# Editing a minibinder against an alpha/beta fold hydrolase

The starting design was a 69-residue minibinder, and its target was an alpha/beta fold hydrolase from Micromonosporaceae, possibly just one domain of it. Every structure here is a computer model, and every binding outcome is a prediction drawn from those models, not a measurement.

Target sequence: MTTDDMRVRSADGTALAVRRRGAGDPVLLLHGSGGGLHSWAQVAELLAGRYETWMPARRGYHPSDVPPGPKSFPDEVADVIAVLAAIGRPAHLVGGSYGATLALHVAATEPARLRSLAVFEPPLFAAGHTLAPLL

Starting binder: SWTMPIIDVDDDGDLVVKIVDENGKPLTELEVEIDDDDDFDFDDDEEVRGLVLVRDDKGRWKLVSALRI

This is the structural model for those sequences.
Amino acid sequence: MTTDDMRVRSADGTALAVRRRGAGDPVLLLHGSGGGLHSWAQVAELLAGRYETWMPARRGYHPSDVPPGPKSFPDEVADVIAVLAAIGRPAHLVGGSYGATLALHVAATEPARLRSLAVFEPPLFAAGHTLAPLL
Amino acid sequence: SWTMPIIDVDDDGDLVVKIVDENGKPLTELEVEIDDDDDFDFDDDEEVRGLVLVRDDKGRWKLVSALRI
């Protein structure tokens, strides 16, 4: 079983820290609000015998870049696409909370990049002019 | 701005997941096939807490499992 860390550059130049674990078919695991590289660690351990798990820290979460100004949903979709491109072959995609919303959007717009999709508890937000600052 | 999924059922009984912005404006949607043999019932506005989907041999999304609470 192997674990390594790497960086993936998104379309706007933002660098994303990605932890990889295991070997086999790729699984991309997207954390939600308040998470990070650690969010999927136990799942990655259970999967490592059969899968290569990829666990990015979303932009705004160390050790990924924290770009100035507000981040947007399209920016984070582009982040996911950049990680999928780094994987280089169709992957299983998993997302929880906000990561579930990102995963659903990628599945709708880039289905050829994905073999399967698992989403859990996407957030329900009230409509408004502003989201609370994400940091 | 926020985006969120809204889950609905079309006239054929398949799931439609609409991705909307904070104003309810549709950004995109995902159609999910439910196998005729499966006993999924989404007509009573039950909240869906999770979905597991796979690609079928025609490249369509097919529902494997749903978590409801």

The binder's fourth strand lay alongside a target strand, with binder R49, L51, L53 and R55 making backbone hydrogen bonds to target E121, V119, L117 and R115, respectively. Nearby, binder W61 nestled among target A107, P111, L114, S116 and L117.

Binder P5, V17, I19, T28 and L30 covered the target helix from T101 to T109. Near the binder's N-terminus, W2, T3 and M4 rested against target Y98, F73 and L124.

## 1. S1->N and E29->P

This variant was predicted to bind worse than the starting design. Binder N1 gained a backbone hydrogen bond to target F73, but position 29 lost its faint contact with target A108. The pose shifted, and binder T28 came away from target H105. Proline may have distorted the third strand, though neither edit was tested alone.

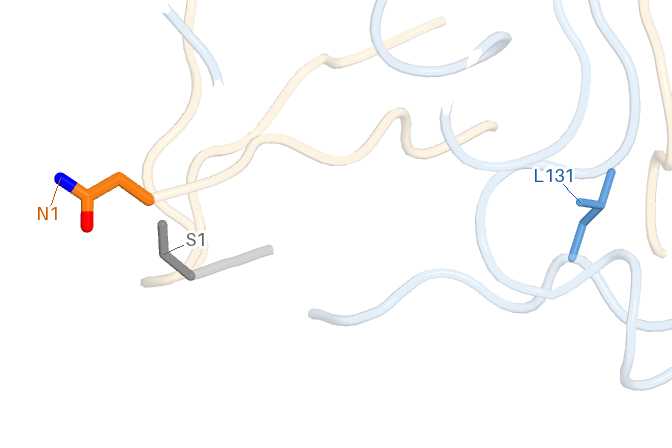
S1->N near target L131, with the old side chain in gray, the new one in orange and the target in blue. Only one of the repeated predictions is pictured each time, with dashes for its possible hydrogen bonds; some don't hold up in repeat predictions, and the text doesn't count them.

## 2. M4->R

Against the starting design, M4->R raised predicted affinity. Methionine had leaned on target L124, whereas arginine only grazed target T101 in a shifted pose. These contacts do not explain the gain. This variant became the working design.

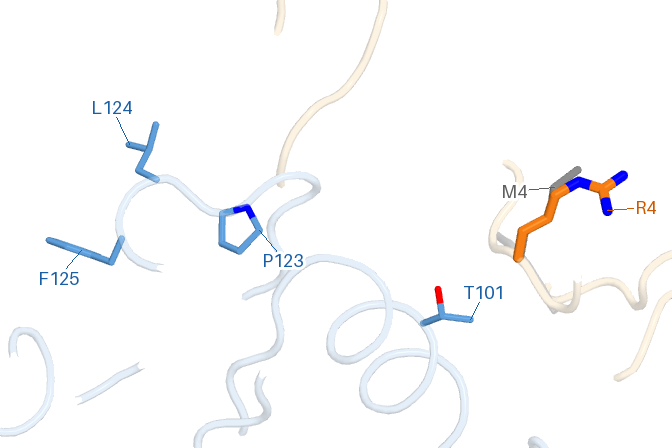
M4->R with target T101, P123, L124 and F125.

## 3. T3->P, I19->T and G50->A

The computed verdict on this trio was a weaker binder. Binder P3 still met target F73, and A50 settled against target F120 as the pose moved. But where I19 had covered target F73 and H105, threonine only brushed target T101 and H105. That loss of nonpolar contact may have outweighed gains elsewhere, including a salt bridge from binder R49 to target E121.

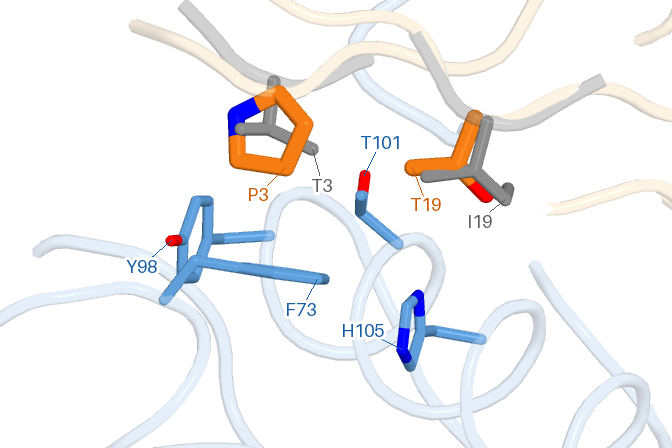
I19->T and T3->P with target F73, Y98, T101 and H105.

## 4. I19->T and G50->E

These edits made the binder far less potent than the working design in the prediction. Binder T19 hydrogen-bonded to target H105 but gave up target F73. Binder E50 lay against target F120, which glycine had scarcely reached. The new polar bond may have been a poor substitute for isoleucine's bulk, though the two edits' effects cannot be separated here.

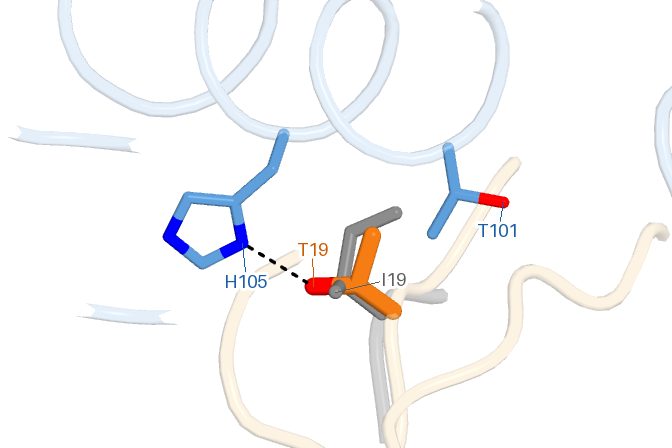
I19->T with target T101 and H105.

## 5. R4->Q, R49->P and L51->I

For this variant, modelled binding was far worse. The pose shifted, yet binder Q4 still skimmed target T101, P49 and I51 kept backbone bonds to target E121 and V119, and I51 also reached target F125. The contacts offer little explanation. Proline restricts the backbone and lacks an amide hydrogen, so it may have strained the pairing strand.

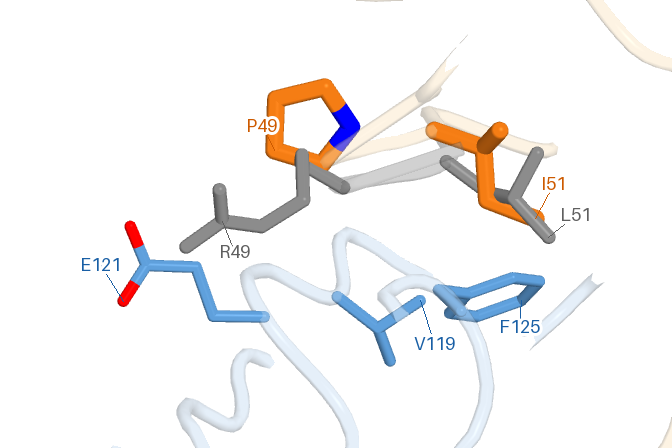
R49->P and L51->I with target V119, E121 and F125.

## 6. T28->S, G50->E and V54->R

Relative to the working design, this combination increased predicted affinity. Binder T28 had rested on target H105 and T109; serine let go of the latter and hydrogen-bonded to the histidine. Binder E50 again met target F120, R54 stayed as peripheral as valine had been, and R55 regained its backbone bond to target R115. Any of these gains could have helped, and all three edits were carried forward.

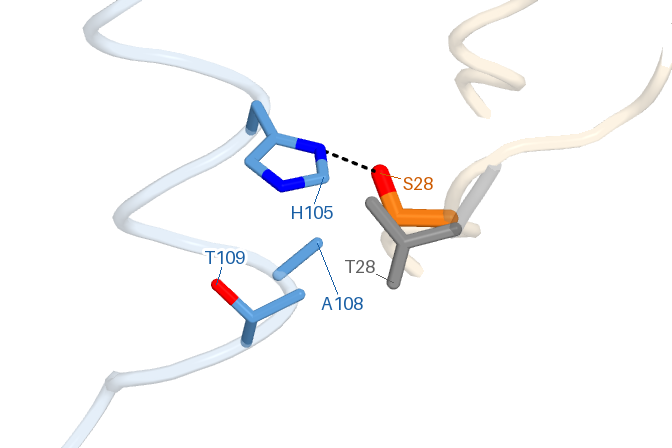
T28->S with target H105, A108 and T109.

## 7. I19->T and V52->I

The prediction here was an impaired binder. Binder I52 made firmer contact with target A118 than valine had. T19 hydrogen-bonded to target H105 but lost isoleucine's hold on target F73 and L104. Threonine had now appeared in three weaker variants with different companions, suggesting that this patch prefers a nonpolar side chain.

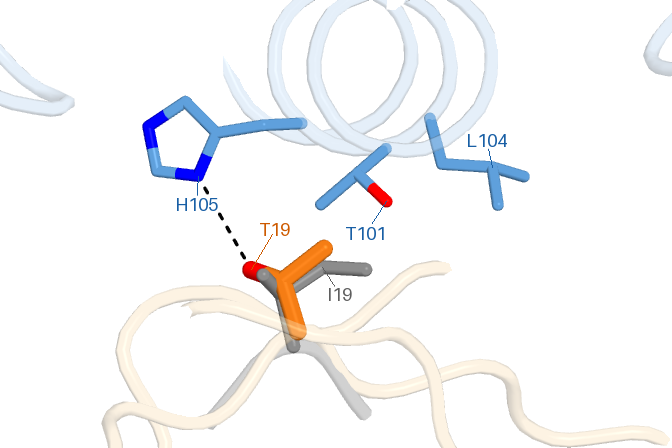
I19->T with target T101, L104 and H105.

## 8. R68->L

R68->L left the binder's expected potency about the same. Neither side chain at this fifth-strand position made lasting contact with the target, which probably explains why removing the charge mattered little. The working design kept arginine.

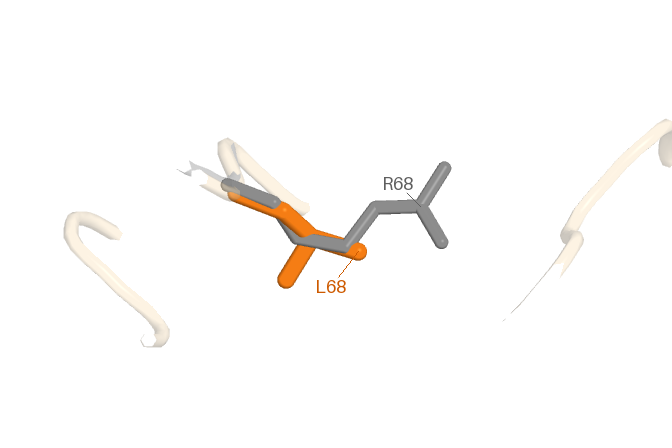
R68->L, with no target residue close enough to draw.

## 9. F42->Y

The F42->Y variant was predicted to bind much like the working design. This binder loop residue had no stable partner on the target before or after, so the added hydroxyl apparently found nothing useful to do. The edit was not kept.

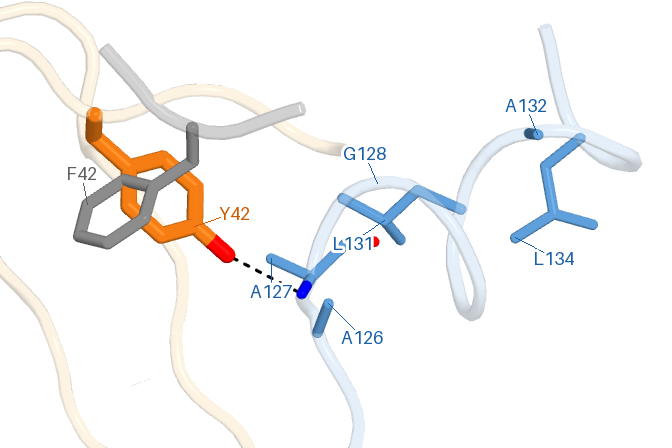
F42->Y with target A126, A127, G128, L131, A132 and L134.

## 10. I6->G and D8->E

Compared with the working design, this pair sharply lowered computed affinity. Neither original residue had consistently touched the target; afterward, binder G6 just grazed target L124 and E8 remained unengaged. Direct contacts do not account for the drop. One possibility is that flexible glycine, replacing a strand-favoring isoleucine, loosened the binder's first strand.

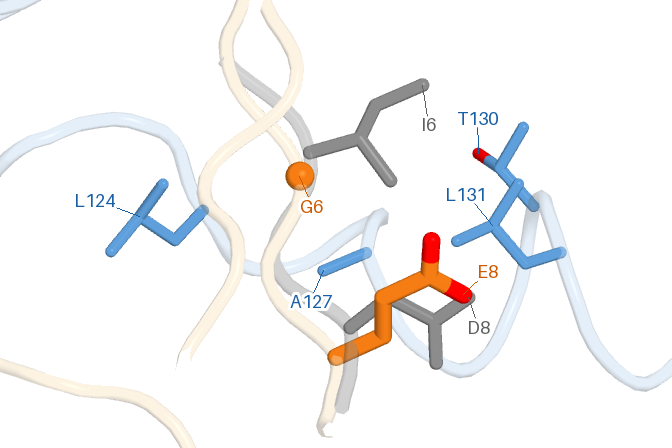
I6->G and D8->E with target L124, A127, T130 and L131.

## 11. I7->K and D43->S

The modelled verdict was an improved binder. Lysine lightly touched target F125, where isoleucine had made no sustained contact, while binder position 43 stayed out of the interface. Lysine's longer reach or the binder's reduced negative charge might have helped, but the contact evidence is thin. Both edits joined the working design.

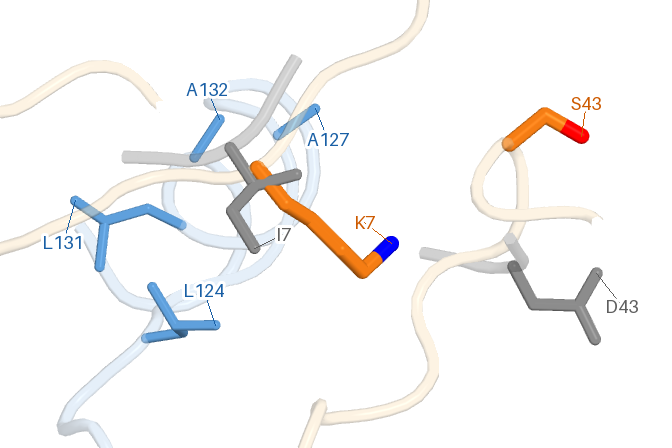
I7->K and D43->S with target L124, A127, L131 and A132.

## 12. T3->V, I19->V and E29->I

Together, these edits were predicted to make the binder more potent. The partners were unchanged: binder V3 met target F73, V19 covered target F73, L104 and H105, and I29 skimmed target A108. Valine is about threonine's size but nonpolar, which suggests that polarity had been the trouble with binder T19. The gain itself has no clear source in the contacts. All three edits were kept.

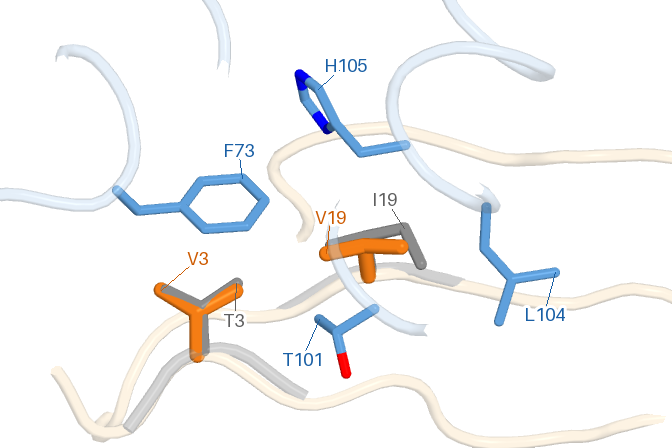
I19->V and T3->V with target F73, T101, L104 and H105.

## 13. L30->E, E47->I and L51->F

Predicted binding was far worse for this variant, which could not be placed reliably on the target. Previously, binder L30 had covered target A107 and A108, E47 had met target F125, and L51 had paired with target V119. A charge against the two alanines or a bulky ring on the pairing strand could each have disrupted the fit.

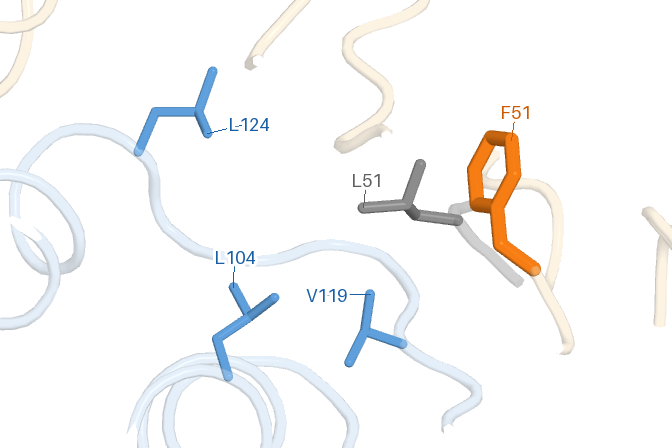
L51->F with target L104, V119 and L124.

## 14. L53->A

L53->A reduced predicted affinity from that of the working design. Alanine preserved the backbone bond to target L117 but lost leucine's side-chain contact with it. Binder V52 picked up target A118, while K7 lost target F125 and R49 lost a salt bridge to target E121. This single edit suggests that strand pairing benefits from nonpolar packing alongside its hydrogen bonds.

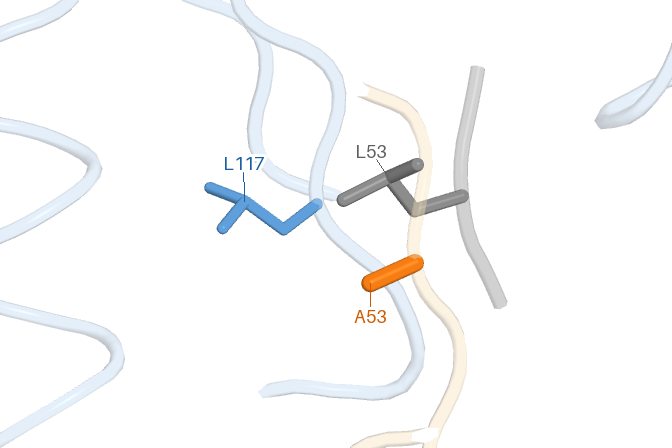
L53->A with target L117.

## 15. L30->N and V48->E

The computed result was a severely impaired binder, with no trustworthy bound arrangement. Binder L30 had sat against target A107 and A108, and V48 against target L124. Both edits put polar groups where nonpolar surfaces had met, and burying them would probably cost favorable interactions with water.

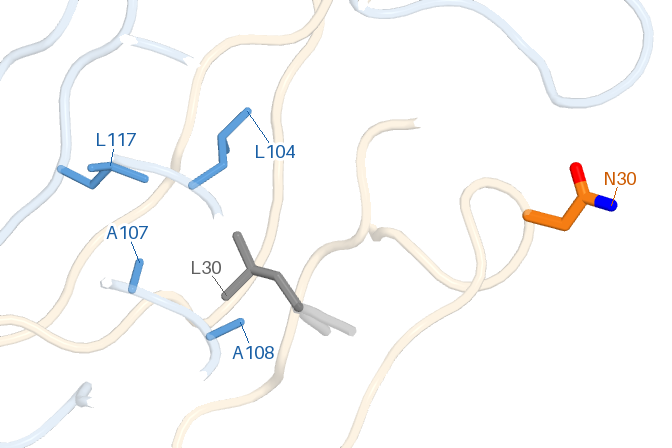
L30->N with target L104, A107, A108 and L117.

## 16. E22->H, S28->D and L30->V

This set was expected to leave the binder far less potent, and its position on the target became uncertain. Binder E22 had been outside the interface, so the other edits are likelier causes. Aspartate may not have reproduced serine's bond to target H105, and valine may have been too short to cover target A107 and A108.

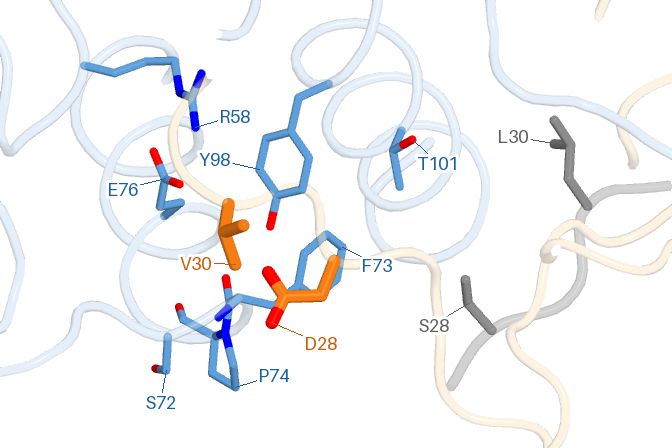
S28->D and L30->V with target residues including F73, Y98 and T101.

## 17. V17->P, R49->F and L51->F

This variant bound far worse in the model, which gave no dependable pose. Binder V17 had touched target L104, while R49 and L51 had paired with target E121 and V119. Proline could have disturbed the second strand, and phenylalanine cannot form arginine's salt bridge. L51->F again accompanied a large loss, though never in isolation.

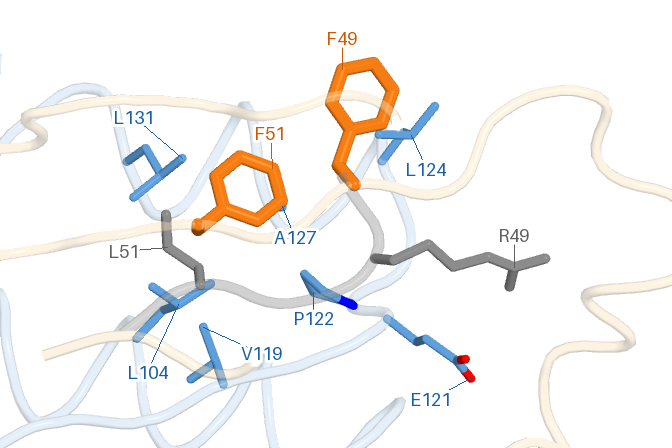
L51->F and R49->F with target residues including L104, V119, E121 and L124.

## 18. V19->N, E47->D and L53->M

These edits dropped predicted affinity far below that of the working design, leaving no credible pose to inspect. Asparagine brought polarity to the site facing target F73, L104 and H105, echoing the threonine variants. Shortening binder E47 might also have cost contact with target F125, and methionine might have fitted target L117 less snugly than leucine.

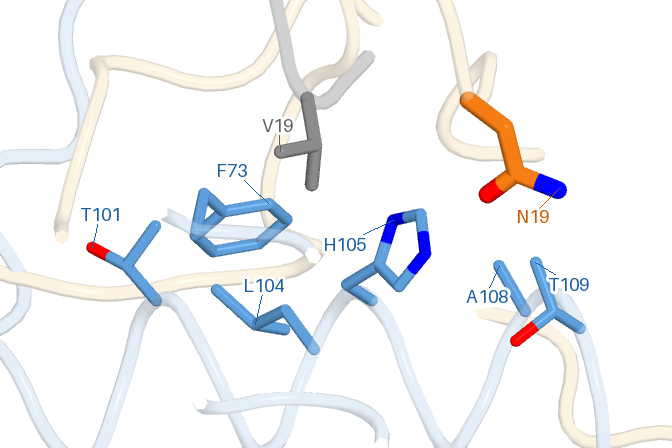
V19->N with target residues including F73, L104 and H105.

## What the predictions favor

The best design was variant 12, with predicted binding far better than at the start. It carried T3->V, M4->R, I7->K, I19->V, T28->S, E29->I, D43->S, G50->E and V54->R, and its interface was modelled with confidence. In that final model, binder K7 also made a backbone hydrogen bond to target F125, and I6 rested on target T130.

Final binder: SWVRPIKDVDDDGDLVVKVVDENGKPLSILEVEIDDDDDFDFSDDEEVRELVLRRDDKGRWKLVSALRI

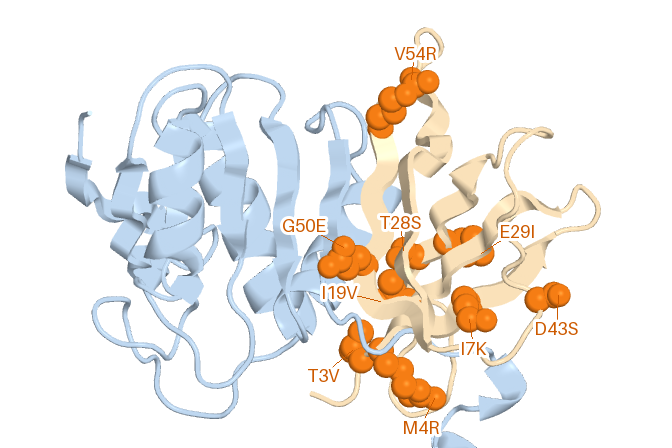
The final complex, with the target in pale blue, the binder in pale orange and side chains that differ from the start as orange spheres.

The predictions favor a binder that pairs with the target's R115 to E121 stretch and supports those backbone bonds with side chains. Here that meant binder leucines at 51 and 53 against target V119 and L117, and arginine at 49 opposite target E121. Binder R55 and W61 held the loop around target P111, though neither was varied.

Against the target helix, they favor nonpolar residues: valine at binder position 17, valine or isoleucine at 19, and leucine at 30, with serine at 28 offering a hydrogen bond to target H105. Arginine was preferred to methionine at binder position 4, the only improvement traced to a single edit.

The predictions argue against trimming binder L53 to alanine. Less directly, because these edits came in groups, they disfavor polar residues at binder positions 19, 30 and 48, a shorter side chain at 30, phenylalanine at 51, glycine at 6 and new prolines within the strands. An extra hydrogen bond did not appear to repay the loss of a well-fitted nonpolar patch.